# Replacements in a nanobody against the DRBM domain of mouse Ribonuclease 3

The target is the DRBM domain of Ribonuclease 3 from Mus musculus.

Target sequence: DPKSQLQQCCLTLRTEGKEPDIPLYKTLQTVGPSHARTYTVAVYFKGERIGCGKGPSIQQAEMGAAMDALEKYNF

Starting nanobody (numbered sequentially, not by an antibody scheme): QWQLVESGGGLVQAGGSLRLSCTASGFPFSIYYMGWYRQTAGNEREWVAFIFDNGITLYADSVKGRFTISRDNAKNTVYLQMNSLKPEDTAVYYCAARGSTEIERSWGQGTPVTVSS

In silico complex, binder last:
């Protein structure tokens, strides 16, 4: 899945022998009524926001953020 | 209330072995990334090894080939098998848990290891 793929990509960027940086997800916004919520999630690598996604659950928004980051992998 | 408790430290001669354990409680252990760190007096904590929730392991260069991290999710325990110990490995060893959703690192109280020459 996109989250696992992003983790693997970030591990290829690690400095061998040093603590790895891993992608971290943060919910930025939750809007809408409780039964129709839209979540906005960003993913960070080394403190830099590298992707953002939206979805009806935090999990789906995270998957979107990861997919967004994978499309921008070279940035 | 979640807790991490390290054990297994002690005094060992160079070339010897020790197995450290870290038992967790109060959180969903199986989905957390776990690591071992060590600290000598007057220095910052140094990363030693990391094990992901899917079992992938990574090691610092200074311990690669000598130390092995493993986990037993049924016992909420992470282990550090330390072989071919050197005096440079003398430190207080800490385990830590990290989630993938936000940067929060929780620490145990540490277990001291002394490697004599």
């Amino acid at each position: 899945d996109p989250k696992s793929q992003l983790q693997q990509c970030c591990l290829t960027l690690r400095t061998e022998g040093k603590e790895p940086d891993i992608p971290l997800y943060k919910t930025l916004q939750t809007v809408g009524p409780s039964h129709a919520r839209t979540y906005t999630v960003a993913v960070y690598f080394k403190g830099e926001r590298i992707g953002c996604g939206k979805g009806p659950s935090i999990q789906q928004a995270e998957m979107g953020a990861a997919m967004d980051a994978l499309e921008k992998y070279n940035f | 209330q979640w807790q991490l408790v390290e054990s297994g430290g002690g005094l060992v001669q160079a070339g010897g072995s020790l197995r450290l354990s870290c038992t967790a409680s109060g959180f969903p252990f199986s989905i957390y990334y776990m690591g071992w760190y060590r600290q000598t007096a007057g220095n910052e904590r140094e990363w030693v090894a990391f094990i992901f929730d899917n079992g992938i392991t990574l090691y610092a260069d200074s311990v690669k080939g000598r130390f092995t991290i493993s986990r037993d999710n049924a016992k909420n325990t992470v282990y550090l098998q330390m072989n071919s110990l050197k005096p440079e490995d003398t430190a207080v060893y800490y385990c830590a848990a990290r989630g993938s959703t936000e940067i929060e690192r929780s620490w145990g109280q540490g277990t001291p290891v002394t490697v004599s020459s």

Every structure and every effect on binding here is a computational prediction, not a measurement.

## Candidate 1: R98T

Binder R98 is in CDR3. Its partners are unknown, because the starting design, our first reference, cannot be placed reliably on the target. Adding R98T should make binding about the same. Trading the long cation for a small polar group leaves the placement unresolved, so R98 stays.

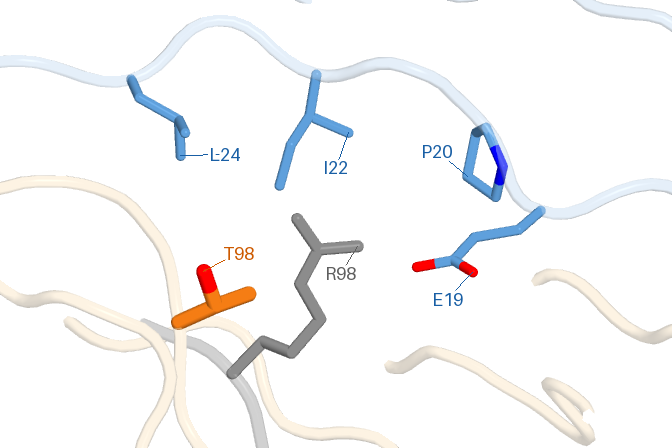
R98T near target E19, P20, I22 and L24, with the old side chain gray, the new one orange and target residues blue. Here and below, any dashes link polar atoms that lie close in one sampled model; the text counts only contacts that most of the models share.

## Candidate 2: F52Y and S100E

The binder gains a hydroxyl at F52 in CDR2 and an acid at S100 in CDR3, neither of which has known contacts. With this pair, its predicted hold on the target loosens. No dependable structure emerges to explain why, and the pair is dropped.

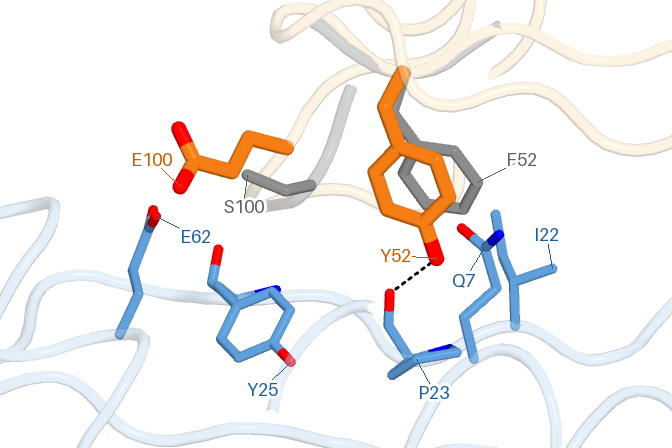
F52Y and S100E with target Q7, I22, P23, Y25 and E62, the old binder overlaid on the new pose.

## Candidate 3: S100I and E102F

Two polar CDR3 residues without assignable partners become hydrophobic. The pair is expected to impair binding. The binder still has no settled position, so I can't blame either replacement, and neither is kept.

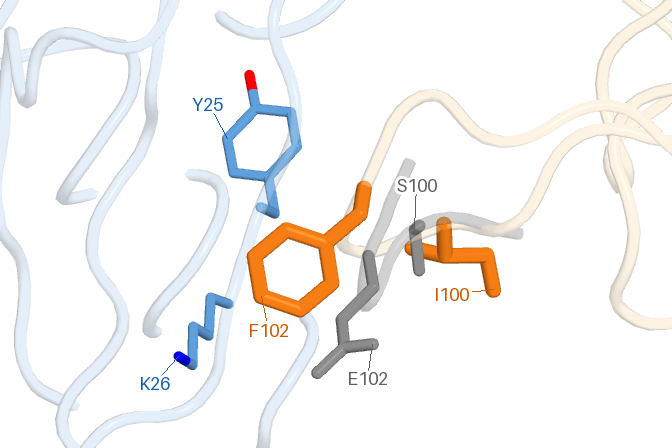
S100I and E102F beside target Y25 and K26, with the old binder superposed on the new pose.

## Candidate 4: R98H

This time the unplaced CDR3 arginine becomes a shorter, mostly neutral histidine. The computed classification is roughly affinity-neutral. As with threonine, there are no trustworthy contacts to interpret, and the reference stands.

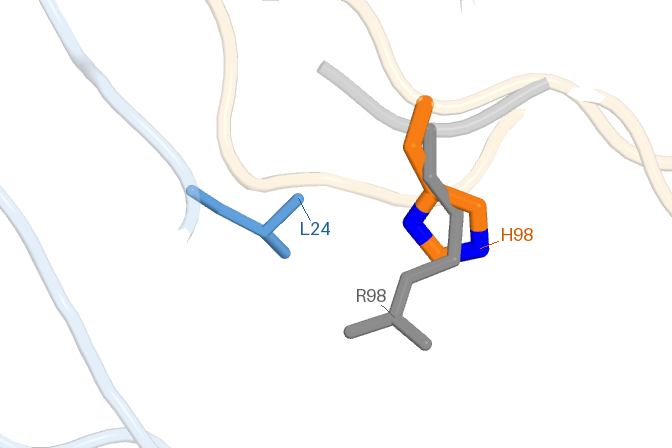
R98H near target L24, with the old binder laid onto the new pose.

## Candidate 5: I56R and T101N

Binder I56 in CDR2 becomes cationic and T101 in CDR3 becomes an amide; neither has established partners. Adding both should leave binding much as it is. Contacts can now be read: R56 lies against target L11, presumably through its aliphatic stem, and N101 grazes target Y25 and E62. They bring no clear advantage, so we keep the starting design.

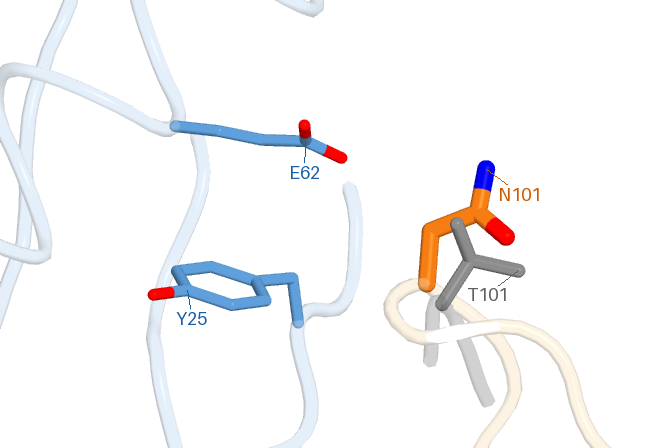
T101N with target Y25 and E62.

## Candidate 6: N54D and G99L

N54D puts a negative charge in CDR2, and G99L puts bulk on a CDR3 glycine, both at sites with unknown contacts. With these, the modelled grip weakens. The binding geometry remains too uncertain to supply a reason, and both are discarded.

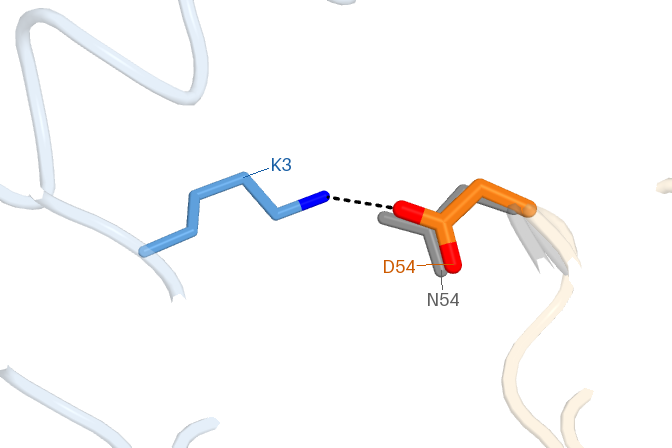
N54D near target K3, with the old binder overlaid on the new pose.

## Candidate 7: Y33H and F52Y

Y33 in CDR1 shrinks to histidine while F52 in CDR2 again becomes tyrosine. Neither old ring has a reliable location on the target. The combination is predicted to improve binding.

The binder now adopts a defined pose. Its H33 hydrogen-bonds to target Q7 and rests on I22, while its Y52 sits against target Q7, L11 and P20, spanning a helix and the following loop. Rings with polar edges plausibly suit this mix of amide and hydrocarbon. F52Y also appears in the unfavorable candidate 2, so the credit goes to the pair, which becomes the reference.

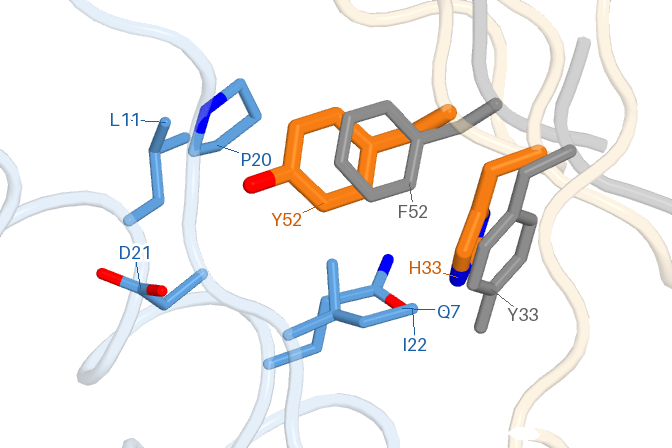
F52Y and Y33H among target Q7, L11, P20, D21 and I22.

## Candidate 8: L58H and G99V

Binder L58 in CDR2 nestles against target L11, R14 and P20, while G99 only skims target I22 and L24. The prediction classes this pair as strongly affinity-reducing. The defined pose disappears. Histidine may fit poorly at 58, or branched valine may strain the CDR3 backbone, but the two can't be separated. Neither carries forward.

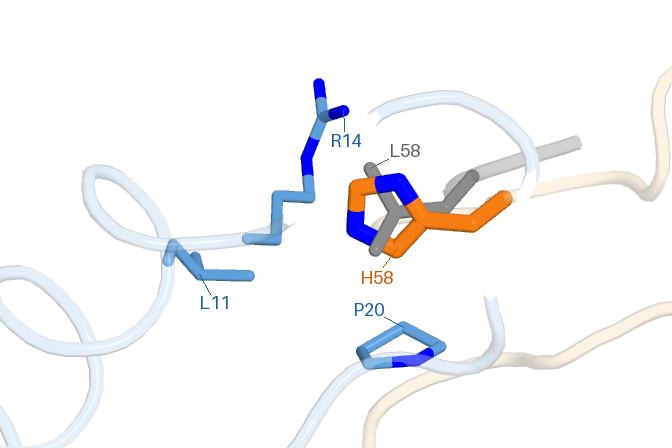
L58H beside target L11, R14 and P20.

## Candidate 9: L58E and S100E

Glutamates replace binder L58, on that same target patch, and S100, whose backbone hydrogen-bonds to the backbone of target Y25. Adding them should make binding tighter.

E58 keeps contact with target P20 and forms a salt bridge with R14. E100 retains the backbone bond, leans on target Y25 and pairs with K3, though it also comes close to the like-charged target E62. Binder Y52 trades target Q7 for R14, and binder R98 loses a hydrogen bond to the target P20 backbone. The new charge pairs probably outweigh the costs. This is the new reference.

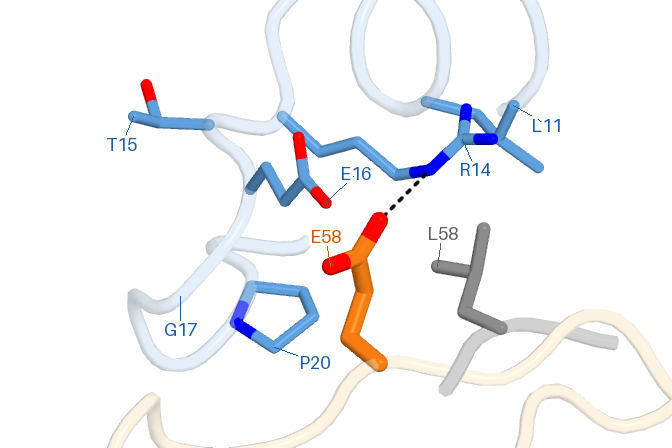
L58E with target L11, R14, T15, E16, G17 and P20.

## Candidate 10: R98K and E102T

In CDR3, R98 now forms a salt bridge with target E19, and E102 just brushes target L24 and Y25. With these replacements, the predicted hold loosens sharply, and the binder can no longer be placed with confidence. Lysine keeps the charge, so arginine's reach and flat, forked tip may matter in this pose, although E102T could also be responsible. The reference is unchanged.

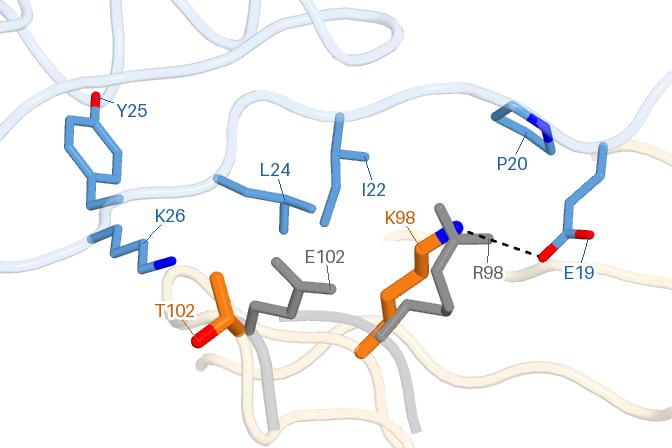
R98K and E102T near target E19, P20, I22, L24, Y25 and K26.

## Candidate 11: N54F and E102I

Both binder positions are peripheral: N54 hardly reaches target L11, and E102 hardly reaches L24 and Y25. Making them hydrophobic is expected to impair binding.

F54 does settle on target L11, and I102 on target L24, K26 and Y44. However, binder Y52 loses target R14, binder I56 loses L11, and framework K64 loses its salt bridge to target E16. The added packing seems to come at the expense of more useful contacts, and the pair is set aside.

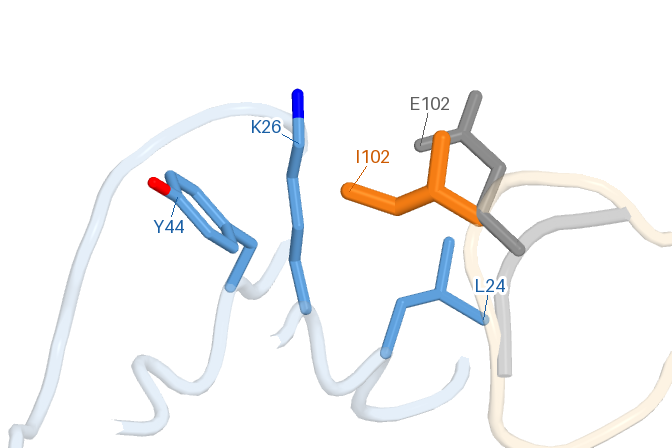
E102I with target L24, K26 and Y44.

## Candidate 12: Y52F and E58L

These restore two starting CDR2 residues. Y52 touches target L11, R14 and P20, and E58 contacts P20 and pairs with R14. The computed verdict is strongly affinity-reducing, with no reliable pose left. Removing both hydroxyl and carboxylate may deprive the area around target R14 of polar partners. Y52 and E58 stay.

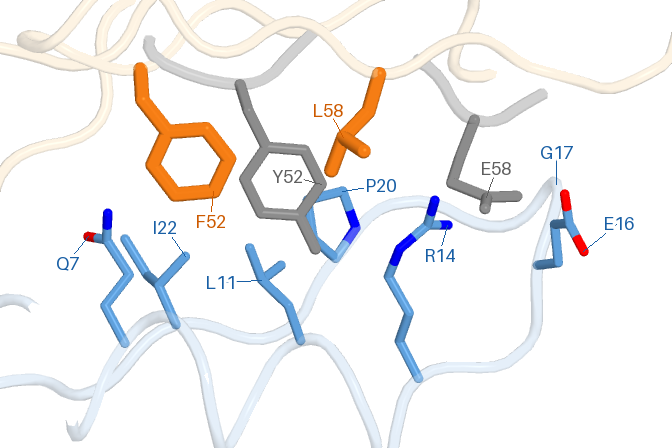
Y52F and E58L among target Q7, L11, R14, E16, G17, P20 and I22.

## Candidate 13: H33L

In the reference, CDR1 residue H33 lies against target I22. Adding H33L should make binding much weaker. The pose becomes uncertain, and here a single replacement is responsible. Leucine could in principle pack against isoleucine, so I infer that the site needs histidine's flat shape or its ability to hydrogen-bond, as seen earlier with target Q7. H33 is retained.

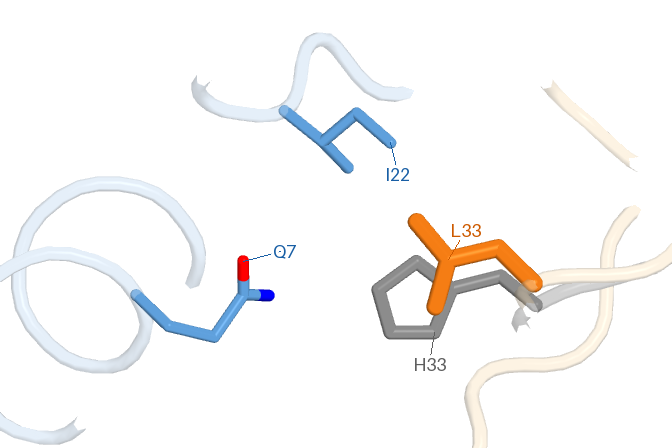
H33L near target Q7 and I22, with the variant laid onto the earlier design's pose.

## Candidate 14: G99H

G99 in CDR3 makes only glancing contact with target I22, P23 and L24. With G99H, the binder's modelled hold tightens.

H99 itself merely grazes target I22 and L24, so its contacts don't explain the gain. Elsewhere, binder E58 gains a hydrogen bond to the target G17 backbone, binder Y52 and E58 stop packing against target R14, and binder R98 loses its bridge to target E19. An indirect effect on loop shape is possible. It needn't extend to other side chains, since the pairs containing L99 or V99 fare poorly. H99 joins the reference.

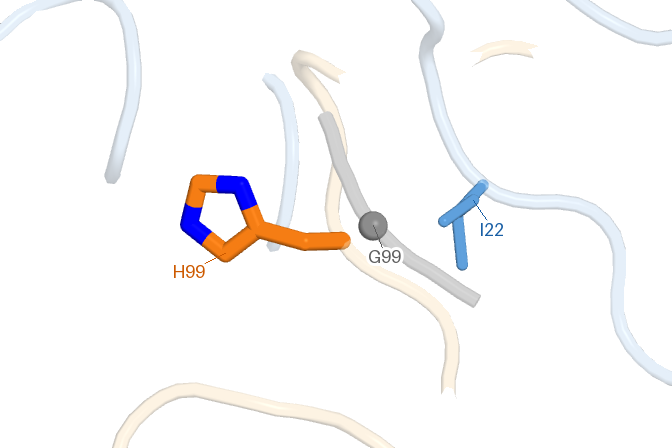
G99H beside target I22.

## Candidate 15: I56Y and R98N

Binder I56 in CDR2 rests on target L11, and R98 in CDR3 on target I22. This pair is predicted to impair binding severely.

Y56 still meets L11, but the short N98 scarcely reaches I22. Binder E58 regains packing with target R14 and loses its bond to G17. Lost reach at 98 would fit candidate 10, and the neutral results at 98 come from a design without a defined pose. Still, the bulkier Y56 may contribute. Neither is kept.

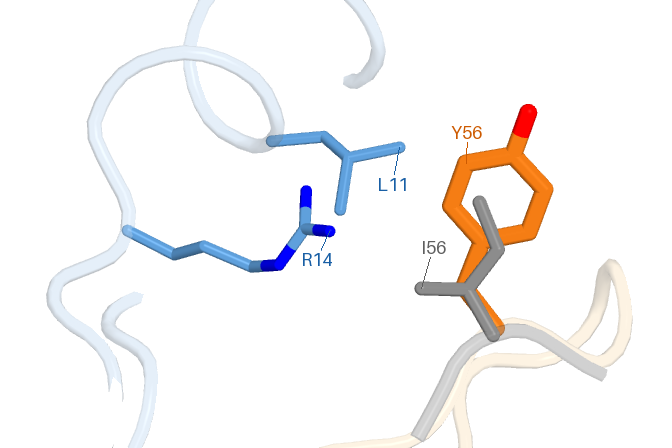
I56Y with target L11 and R14.

## Candidate 16: E58N and E100S

Binder E58 pairs with target R14, touches E16 and P20, and bonds to the G17 backbone. Binder E100 pairs with target K3 and engages Y25 through packing and a backbone bond. Neutralizing both is classed as affinity-enhancing in the prediction.

N58 hydrogen-bonds to the backbone of target T15 and K18 while staying on P20. S100 keeps the Y25 interactions and adds a hydrogen bond to the target P23 backbone. Binder Y52 recovers target R14, and R98 recovers its bridge to target E19. Short side chains that can donate hydrogen bonds may suit this exposed loop backbone even better than the glutamates suit the nearby charges. Both enter the reference.

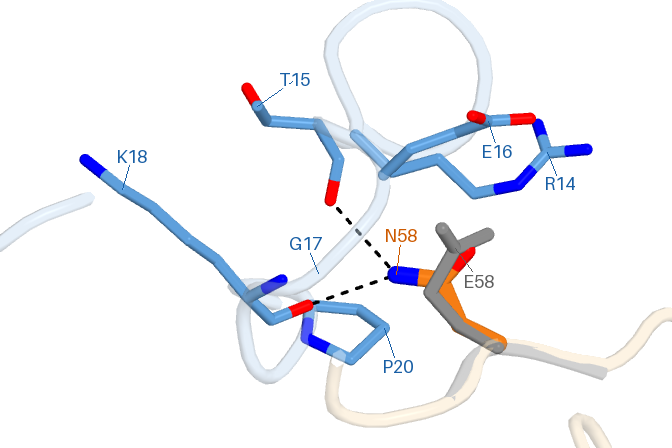
E58N with target R14, T15, E16, G17, K18 and P20.

## Candidate 17: F50D and S100I

F50 in CDR2 lies against target P20, while S100 bonds to the backbone of target P23 and Y25. Adding F50D and S100I should make binding far weaker. No dependable pose remains. Aspartate removes an aromatic partner for proline and brings negative charge toward an acidic loop, while isoleucine lacks serine's hydroxyl. Either could account for the loss, and both are rejected.

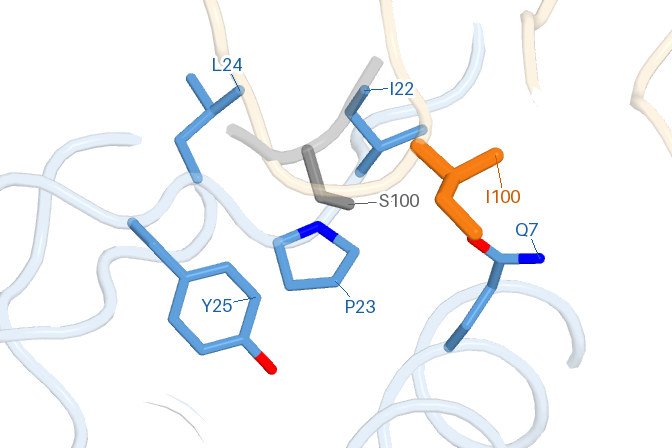
S100I near target Q7, I22, P23, L24 and Y25, with the variant overlaid on the earlier design's pose.

## Candidate 18: T57K and S100F

T57 in CDR2 only brushes target R14, and S100 sits at target P23 and Y25. With this pair, the expected hold loosens greatly.

K57 finds no steady partner. F100 keeps the backbone bond to target Y25 and lies against K3 and Y25, and binder N58 gains a hydrogen bond to target R14. Those contacts don't readily explain so large a drop, though losing the P23 bond or placing lysine near R14 may contribute. The reference stands.

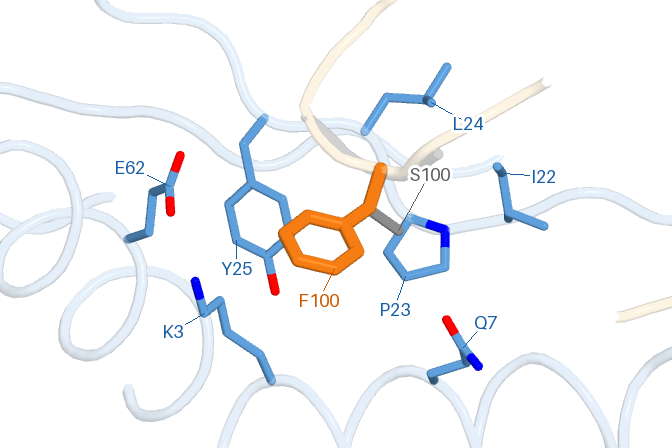
S100F among target K3, Q7, I22, P23, L24, Y25 and E62.

## The resulting design and what the target wants

The overall best is candidate 16, carrying Y33H, F52Y, L58N and G99H, with position 100 back at serine. It has a confidently modelled interface and is predicted to bind far better than the start.

Final sequence: QWQLVESGGGLVQAGGSLRLSCTASGFPFSIYHMGWYRQTAGNEREWVAFIYDNGITNYADSVKGRFTISRDNAKNTVYLQMNSLKPEDTAVYYCAARHSTEIERSWGQGTPVTVSS

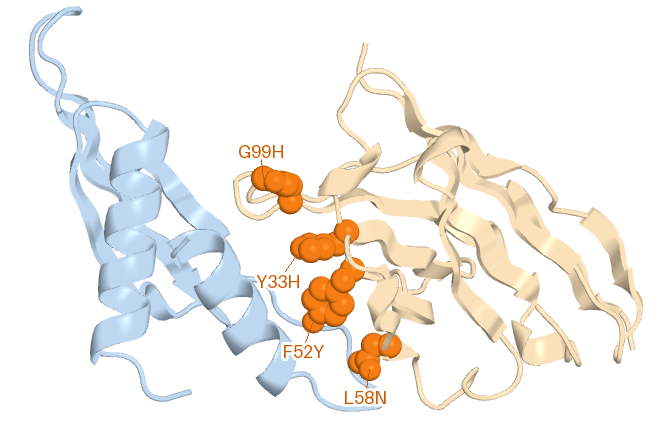
The whole final complex, with the target pale blue, the binder pale orange and side chains that differ from the start as orange spheres.

The predictions favor a binder that wraps the target loop from R14 to P23 and reaches the helix and strand on either side. Aromatic binder residues W47, F50 and Y52 surround target P20, while Y52 and hydrophobic I56 cover target L11. Binder position 33 favors histidine, a polar ring that meets both target Q7 and I22. Histidine is also favored over glycine at 99, for reasons the contacts leave open.

Target backbone is a major part of the site. Short polar binder residues, N58 and S100, do best as a pair, bonding to target T15, K18 and P23, while the main chains of binder Y59 and S100 pair with target G17 and Y25. The loop's acids get complementary partners: binder R98, R105 and framework Y37 engage target E19, and binder K64 meets target E16. Several of these roles rest on the structure alone, since Y37, W47, Y59, K64 and R105 are never varied.

The predictions argue most directly against leucine at 33. With the caution due to paired replacements, they also disfavor shortening R98 once the pose is established, an acid at 50, bulky hydrophobes at 100, and extra hydrophobic packing at the rim that displaces existing contacts.